# Refining an antibody against an ankyrin repeat protein

The starting design is an antibody Fv that sits across the helices and loops of an ankyrin repeat domain-containing protein from Actinomycetes. The effects described here are computed from predicted structures of the interface, and neither structures nor outcomes have been measured.

Target sequence: MNSDLSPTHSAVELGNLVELHRLLLAGADVHEEHDGLTLLHAAVDAEIDSHTQTGKPLHVDATALLLAHGADPQRKSGGGSGVSAHHMAFVSGHWLACALFEAWTARSQSGS

Starting design: VH: EVQLQQSGAELVRPGALVKLSCKASGFTFTSFYMHWVKQRPEQGLEWIGRILPLSGRTIYDPKFQGKASITADTSSNTAYLQLSSLTSEDTAVYYCARSDFLSEIPGFDYWGQGTSVTVSS VL: DIQMTQSPASLSVSVGETVTITCRASENINNQLAWYQQKQGKSPQLLVYAASNLLDGVPSRFSGSGSGTQYSLKINSLQSEDFGNYYCQHFNLGSPSTFGGGTKLEIK

Computed backbone of the complex, before any changes:
């Protein structure tokens, strides 16, 4: 584990949802980046890697929690020069995150 | 300038262990996947696995599980490939390469120069 | 693992000719395919990513196409510097990568 990771990035990487929720409620920036990686990108990447290497079912618990705290699936990494977490989910084959992001975005647009 | 500088050639005995290095410069090492690729003489390319240095997470081709171990040191911007229980089938050139975890270019855009490993009895 | 079948294994052609190299995936790879050139004694170099996108600096005589399980690299008006080995690759962030068996392009 990179010891320079922020507490919120570390919570995402370890799958510690209780701590992630606590930090976000305490005011952690849901859009923070570590070396260009947002929390949502980190969640999508960790979820697909776990599925690929272990064969365990794909899940979206960290991704969904971040959305609930205001993470934007269309926000591009690298301060805007990279790709969105939605794009990353699509190219990595994380279909469940894609489905969640599509439904989330549609609800947000209909409520404005 | 992006560079991937690999360690020098290795001549090793069967059953031994070797650790190859790939030092990165000119980019943010922690946010690129680092890959290792094997090429035996007169044969094609075989993907071994990759690491995300930021987290240390790895994925391996099943053929190399138990043979290969990939690590990264973020303080020195260096990725490593360790090969164990060497046999003549491990005689090959080993390349490191990067791919951009966070960009739209899905491919290995920069490669190291290769490290030759010769396993001789 | 997804299997990549590349053909032909070798070609002998003259400068100025047009060649097509093909790559078949064992299942739909959704354009997650790259092409590489490797000259004798050198590291591979990326030519095409995402099936059809030419990397900056690669001559326009190279082009990639295809979808689903069938992909091609086309080289129009071959130049002397184009001889060498070519490889396709299935590349996906979430899964193991697989290379095709390669194509050796030789001067006739």
């Amino acid at each position: 584990m990179n010891s320079d990771l922020s507490p919120t990035h570390s919570a995402v990487e370890l799958g510690n949802l209780v701590e992630l929720h606590r930090l976000l409620l305490a005011g952690a920036d849901v859009h923070e980046e570590h070396d260009g990686l947002t929390l949502l990108h980190a969640a999508v990447d960790a979820e697909i890697d776990s599925h690929t290497q272990t064969g365990k079912p794909l899940h979206v618990d960290a991704t969904a929690l971040l959305l609930a705290h205001g993470a934007d699936p269309q926000r591009k990494s690298g301060g805007g020069s990279g790709v969105s977490a939605h794009h990353m989910a699509f190219v990595s084959g994380h279909w469940l995150a894609c489905a969640l992001f599509e439904a989330w975005t549609a609800r947000s647009q209909s409520g404005s | 300038e992006v560079q991937l500088q690999q360690s020098g050639a290795e001549l090793v005995r069967p059953g031994a262990l070797v650790k190859l290095s790939c030092k990165a410069s000119g980019f943010t090492f922690t946010s690129f996947y680092m890959h290792w690729v094997k090429q035996r003489p007169e044969q094609g390319l075989e993907w071994i696995g990759r690491i995300l240095p930021l987290s240390g997470r790895t994925i391996y081709d099943p053929k190399f599980q138990g043979k290969a171990s990939i690590t990264a040191d973020t303080s020195s911007n260096t990725a490593y490939l360790q090969l164990s229980s060497l046999t003549s089938e491990d005689t090959a050139v080993y390349y490191c390469a990067r791919s951009d975890f966070l960009s739209e270019i899905p491919g290995f855009d920069y490669w190291g120069q290769g490290t030759s490993v010769t396993v001789s009895s | 693992d997804i299997q990549m079948t590349q053909s032909p294994a070798s070609l002998s052609v003259s400068v100025g000719e047009t060649v097509t190299i093909t790559c078949r995936a064992s299942e739909n790879i959704n354009n997650q395919l790259a092409w590489y050139q490797q000259k004798q004694g050198k590291s591979p170099q990326l030519l095409v990513y995402a099936a059809s996108n030419l990397l900056d600096g690669v001559p326009s005589r190279f082009s990639g196409s295809g979808s689903g399980t069938q992909y091609s690299l086309k080289i129009n008006s071959l130049q002397s510097e184009d001889f060498g080995n070519y490889y396709c690759q299935h590349f996906n962030l979430g899964s193991p990568s697989t290379f095709g068996g390669g194509t050796k392009l030789e001067i006739k």

Residues are numbered sequentially along each chain, without an antibody numbering scheme.

The heavy chain faces an acidic surface. Its Arg57 forms salt bridges with target Glu13, Asp45 and Asp49, its Arg50 also pairs with Asp49, and its Tyr33 hydrogen-bonds to Asp45. Heavy-chain Phe101 and Leu102 settle around target Leu37, while the light chain reaches target Thr52, Val91 and Ser92.

## CDR-H2 and the loops around it

When introduced together, heavy-chain Leu54Arg in CDR-H2 and Pro106Phe in CDR-H3 improve predicted binding. Leu54 lay against target Leu5, His34 and Leu37. Arginine keeps the Leu37 contact, hydrogen-bonds to His9 and forms salt bridges with Glu13 and Asp35. Phe106 rests on target Val91, whereas the proline made no lasting contact.

Heavy-chain Thr28 loses touch with target Asp35, as does Phe101 with Asp45. Charge pairing and hydrophobic contact may both contribute to the gain, but their shares cannot be separated. Both mutations are carried forward.

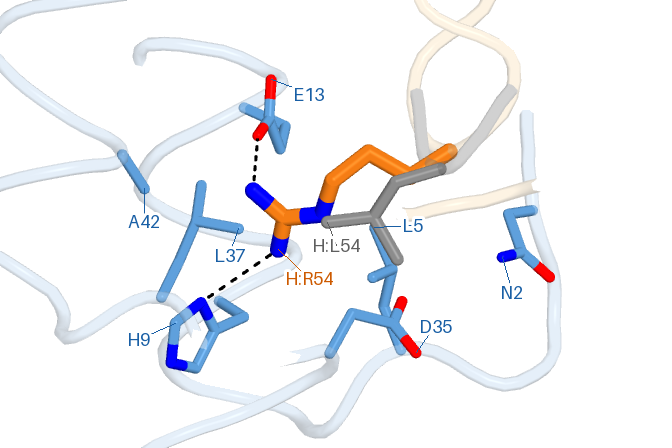
Heavy-chain Leu54Arg near target His9, Glu13, Asp35 and Leu37, with the old side chain in gray, the new one in orange and target residues in blue. Throughout, dashed lines are the polar contacts of just the one model drawn; the description keeps to bonds found in a majority of the models.

The modelled interaction between the target and the light-chain Ser95Phe variant is essentially unaffected. At this CDR-L3 position, serine and phenylalanine both only graze target Thr52, so the ring apparently finds little surface to bury. Ser95 stays.

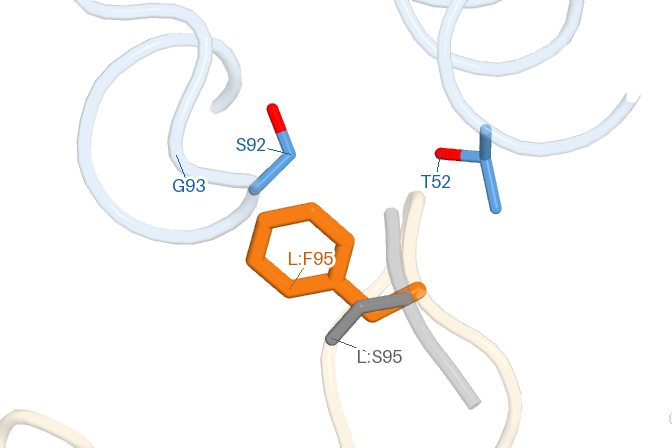
Light-chain Ser95Phe with target Thr52, Ser92 and Gly93.

For the variant combining heavy-chain Thr30Asn in CDR-H1 and Leu52Ile in CDR-H2, the predicted result is parity with the best design so far. Thr30 hydrogen-bonded to target Asp35, while asparagine simply leans on it. Isoleucine, like leucine, hardly reaches target Asp45, and heavy-chain Leu102 loses contact with target Ser77. These conservative changes seem tolerated as a pair, but neither is kept.

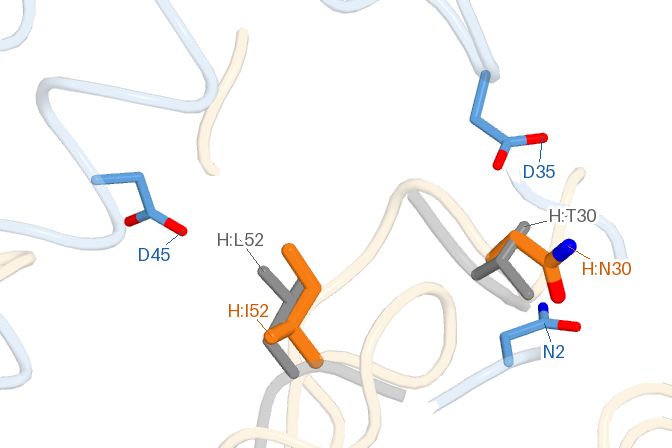
Heavy-chain Thr30Asn and Leu52Ile with target Asn2, Asp35 and Asp45.

It seems that heavy-chain Ser55Val, in CDR-H2, is inconsequential for predicted binding. Valine sits against target Glu13 as serine did, and neighboring heavy-chain Arg54 picks up a contact with target Leu5. A small nonpolar side chain appears to serve about as well as a small polar one, and serine remains.

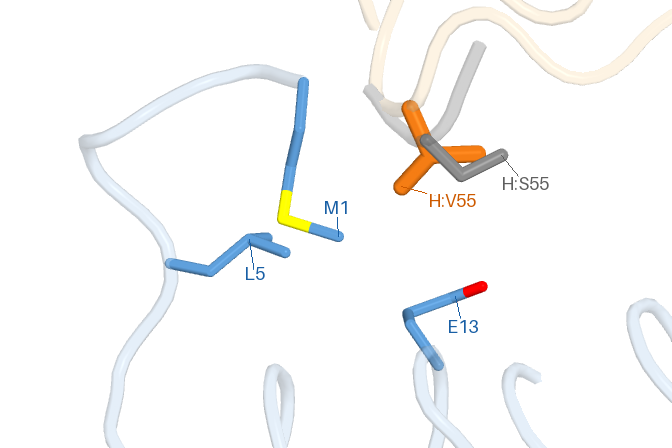
Heavy-chain Ser55Val with target Met1, Leu5 and Glu13.

Introduced at the same position, heavy-chain Ser55Arg severely impairs predicted binding. Serine's contact with target Glu13 might suggest an opportunity for a salt bridge, but the variant cannot be placed reliably on the target, so its contacts are unknown. Since valine is tolerated, arginine may be too large, or may crowd a region already served by heavy-chain Arg54 and Arg57. The mutation is dropped.

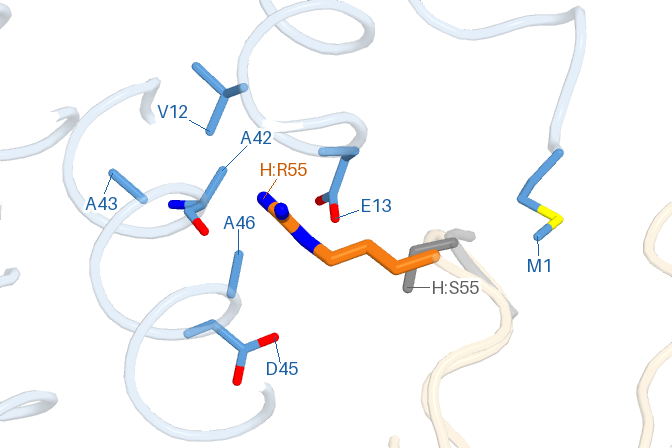
Heavy-chain Ser55Arg, laid onto the earlier design's pose, with target Glu13, Ala42, Asp45 and Ala46.

## CDR-H1 and CDR-L3

The predicted interaction with the target benefits in the heavy-chain Ser31Arg variant. In CDR-H1, serine hydrogen-bonded to the backbone of target Asp35, and arginine instead lies against that loop residue. Heavy-chain Phe101 regains its contact with target Asp45, while Arg54 loses its salt bridge to Asp35.

Arg31 forms no salt bridge itself, so the contacts do not fully explain the gain. Extra positive charge near an acidic surface may help. The mutation is carried forward.

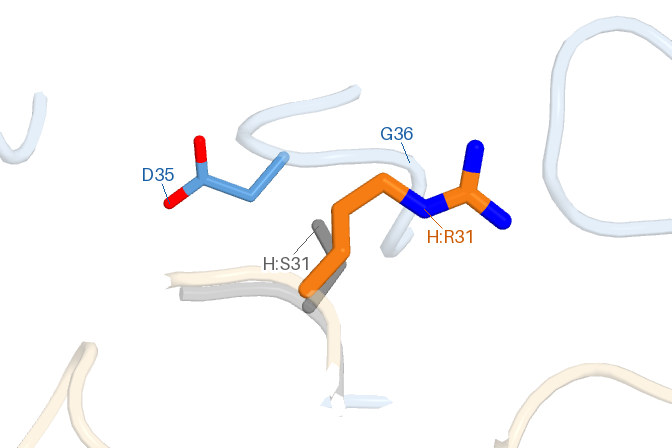
Heavy-chain Ser31Arg with target Asp35 and Gly36.

Computed binding for the light-chain Ser95Ala variant is level with the best design so far. Alanine, like serine, only brushes target Thr52. With phenylalanine also neutral, this side chain seems to matter little, and serine is retained.

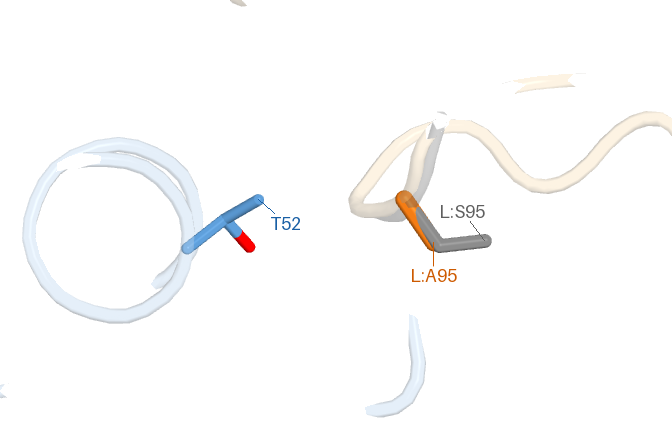
Light-chain Ser95Ala with target Thr52.

Light-chain Pro96Tyr, the next position along CDR-L3, appears favorable to predicted binding. By this stage the proline makes only glancing contact with target Thr52. Tyrosine rests against that helical residue and hydrogen-bonds to its backbone. A long aromatic side chain with a polar tip probably spans a gap that proline cannot. Tyr96 joins the best design so far.

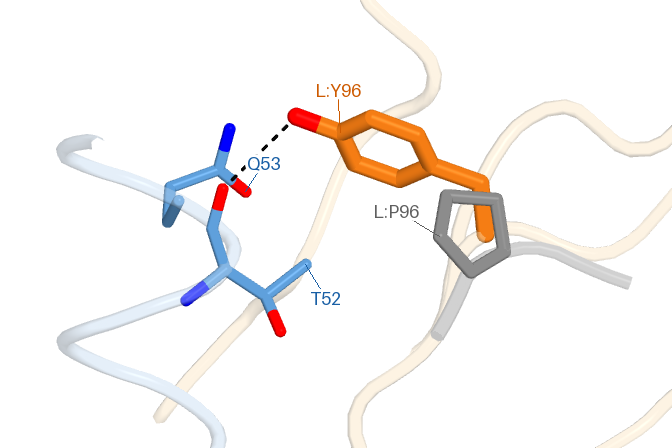
Light-chain Pro96Tyr with target Thr52 and Gln53.

When introduced into this binder, light-chain Asn92His has no appreciable effect on predicted binding. The CDR-L3 asparagine hydrogen-bonded to the backbone of target Val91, whereas histidine lies against Ser92. One modest contact seems to substitute for another, and Asn92 stays.

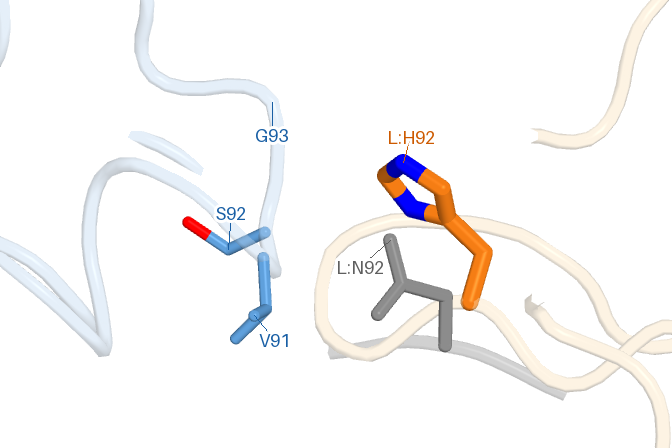
Light-chain Asn92His with target Val91, Ser92 and Gly93.

The modelled interaction suffers badly in the variant carrying heavy-chain Tyr33Phe and light-chain Tyr96Gly. Without its hydroxyl, the CDR-H1 ring at position 33 loses its hydrogen bond to target Asp45 and scarcely meets it. Glycine gives up both the packing and the hydrogen bond at target Thr52, and may loosen CDR-L3.

Heavy-chain Phe101 and Leu102 also lose their contacts with target Asp45 and Ser77, respectively. Either mutation could account for much of the loss, and both are discarded.

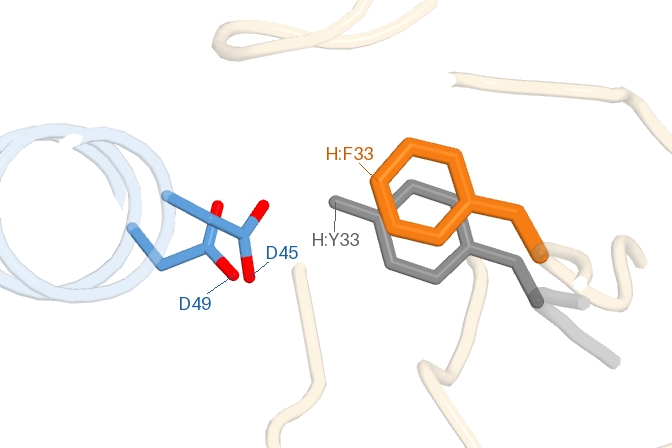
Heavy-chain Tyr33Phe with target Asp45 and Asp49.

For light-chain Leu93Arg in CDR-L3, the prediction is a loss relative to the best design so far. Leucine covered target Val91 and Ser92. Arginine stretches to Met88, forms a salt bridge with Asp45 and hydrogen-bonds to Ser92.

These contacts look attractive, but heavy-chain Phe101 loses target Met88 and Phe106 loses Val91. The likely lesson is that a new salt bridge may not repay the disruption of hydrophobic packing nearby. Leu93 is kept.

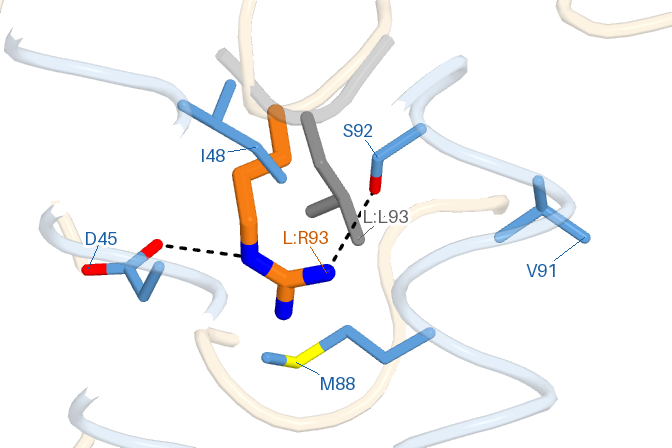
Light-chain Leu93Arg with target Asp45, Met88, Val91 and Ser92.

## Around target Asp45 and Asp49

It seems that heavy-chain Tyr33Lys is favorable to computed binding. Tyrosine's hydrogen bond to target Asp45 becomes a salt bridge. Lysine can still donate hydrogen bonds and adds a complementary charge, which plausibly suits this carboxylate better than a neutral ring. Unlike light-chain Arg93, it reaches Asp45 with no contacts lost elsewhere. Lys33 is carried forward.

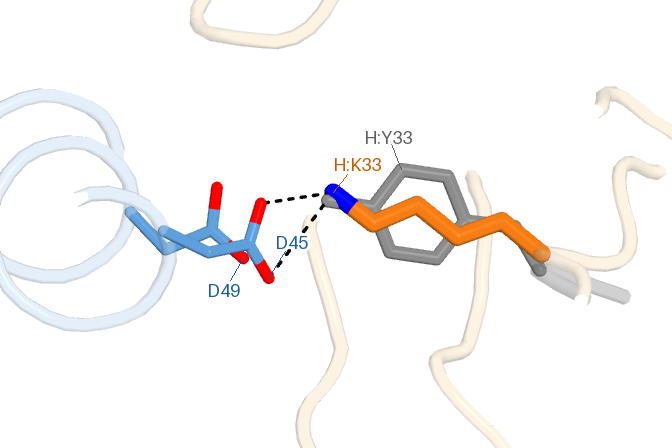
Heavy-chain Tyr33Lys with target Asp45 and Asp49.

Placed in the best design so far, heavy-chain Arg57Met sharply impairs predicted binding. This CDR-H2 arginine paired with target Glu13, Asp45 and Asp49 and lay against Ala46. Methionine is long but uncharged, and merely rests on Asp49 and Ser50.

Heavy-chain Lys33 gains a salt bridge to target Asp49, and Arg54 a hydrogen bond to the His34 backbone. However, heavy-chain Thr30 and Arg54 lose their packing against target Asp35, and Ser55 its hydrogen bond to Glu13. Arg57 probably anchors the acidic cluster and positions its neighbors, and it stays.

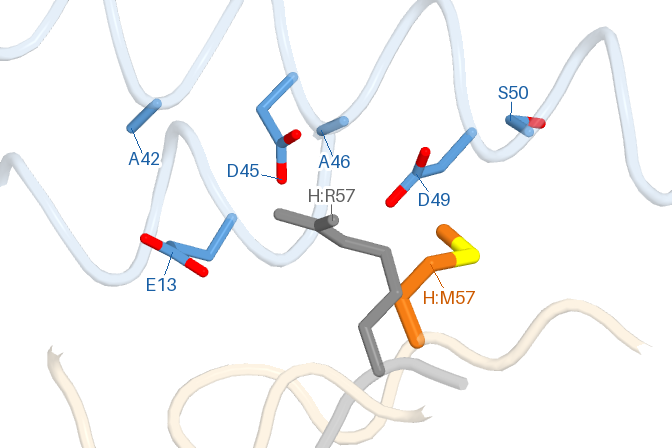
Heavy-chain Arg57Met with target Glu13, Asp45, Asp49 and Ser50.

The predicted interaction between the target and the heavy-chain Leu52Thr variant is about unchanged. Leucine skims target Glu13 and Asp45, and threonine skims Asp45 and Asp49. Heavy-chain Ser55 loses its hydrogen bond to Glu13, and Arg57 loses some packing but keeps its salt bridges, which may explain the tolerance. Leu52 is retained.

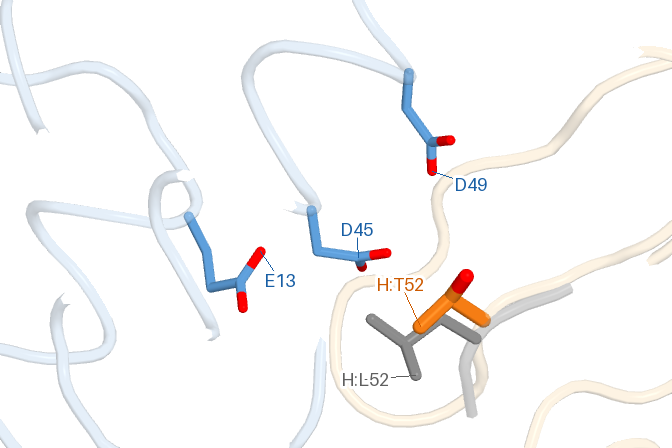
Heavy-chain Leu52Thr with target Glu13, Asp45 and Asp49.

## The whole interface

The best design overall carries heavy-chain Ser31Arg, Tyr33Lys, Leu54Arg and Pro106Phe, with light-chain Pro96Tyr. It is predicted to bind far better than the starting design, and its interface is modelled with confidence.

Final design: VH: EVQLQQSGAELVRPGALVKLSCKASGFTFTRFKMHWVKQRPEQGLEWIGRILPRSGRTIYDPKFQGKASITADTSSNTAYLQLSSLTSEDTAVYYCARSDFLSEIFGFDYWGQGTSVTVSS VL: DIQMTQSPASLSVSVGETVTITCRASENINNQLAWYQQKQGKSPQLLVYAASNLLDGVPSRFSGSGSGTQYSLKINSLQSEDFGNYYCQHFNLGSYSTFGGGTKLEIK

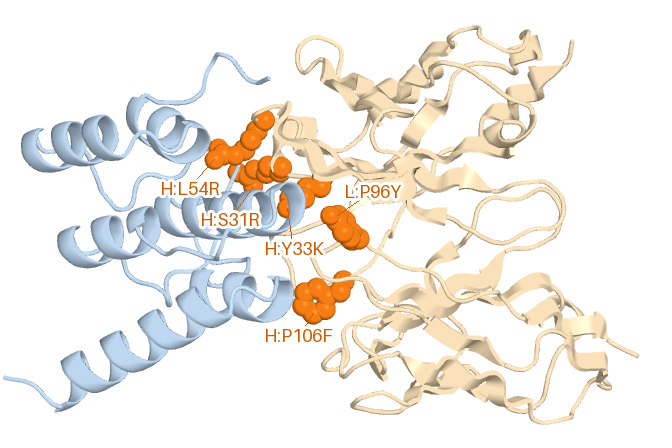
The whole final complex, with the target in pale blue, the binder in pale orange and side chains that differ from the start as orange spheres.

The predictions favor well-placed positive charge against target Glu13, Asp35, Asp45 and Asp49. Heavy-chain Arg57 appears central, and Lys33 and Arg31 each bring a gain. Arg54, introduced only alongside Phe106, and the untested Arg50 complete this basic face.

Beside it, they favor hydrophobic cover for target Leu37, Met88 and Val91, supplied by heavy-chain Phe101, Leu102 and Phe106 and light-chain Leu93. At target Thr52, they favor light-chain Tyr96, which can both pack and hydrogen-bond. Heavy-chain position 52 and light-chain positions 92 and 95 tolerate the substitutions tried, without gain.

The predictions argue against removing the charge at heavy-chain position 57, or pairing heavy-chain Phe33 with light-chain Gly96. They also warn against adding arginine indiscriminately: heavy-chain position 55 does better with a small side chain, and light-chain position 93 with a leucine that leaves the neighboring hydrophobic contacts intact.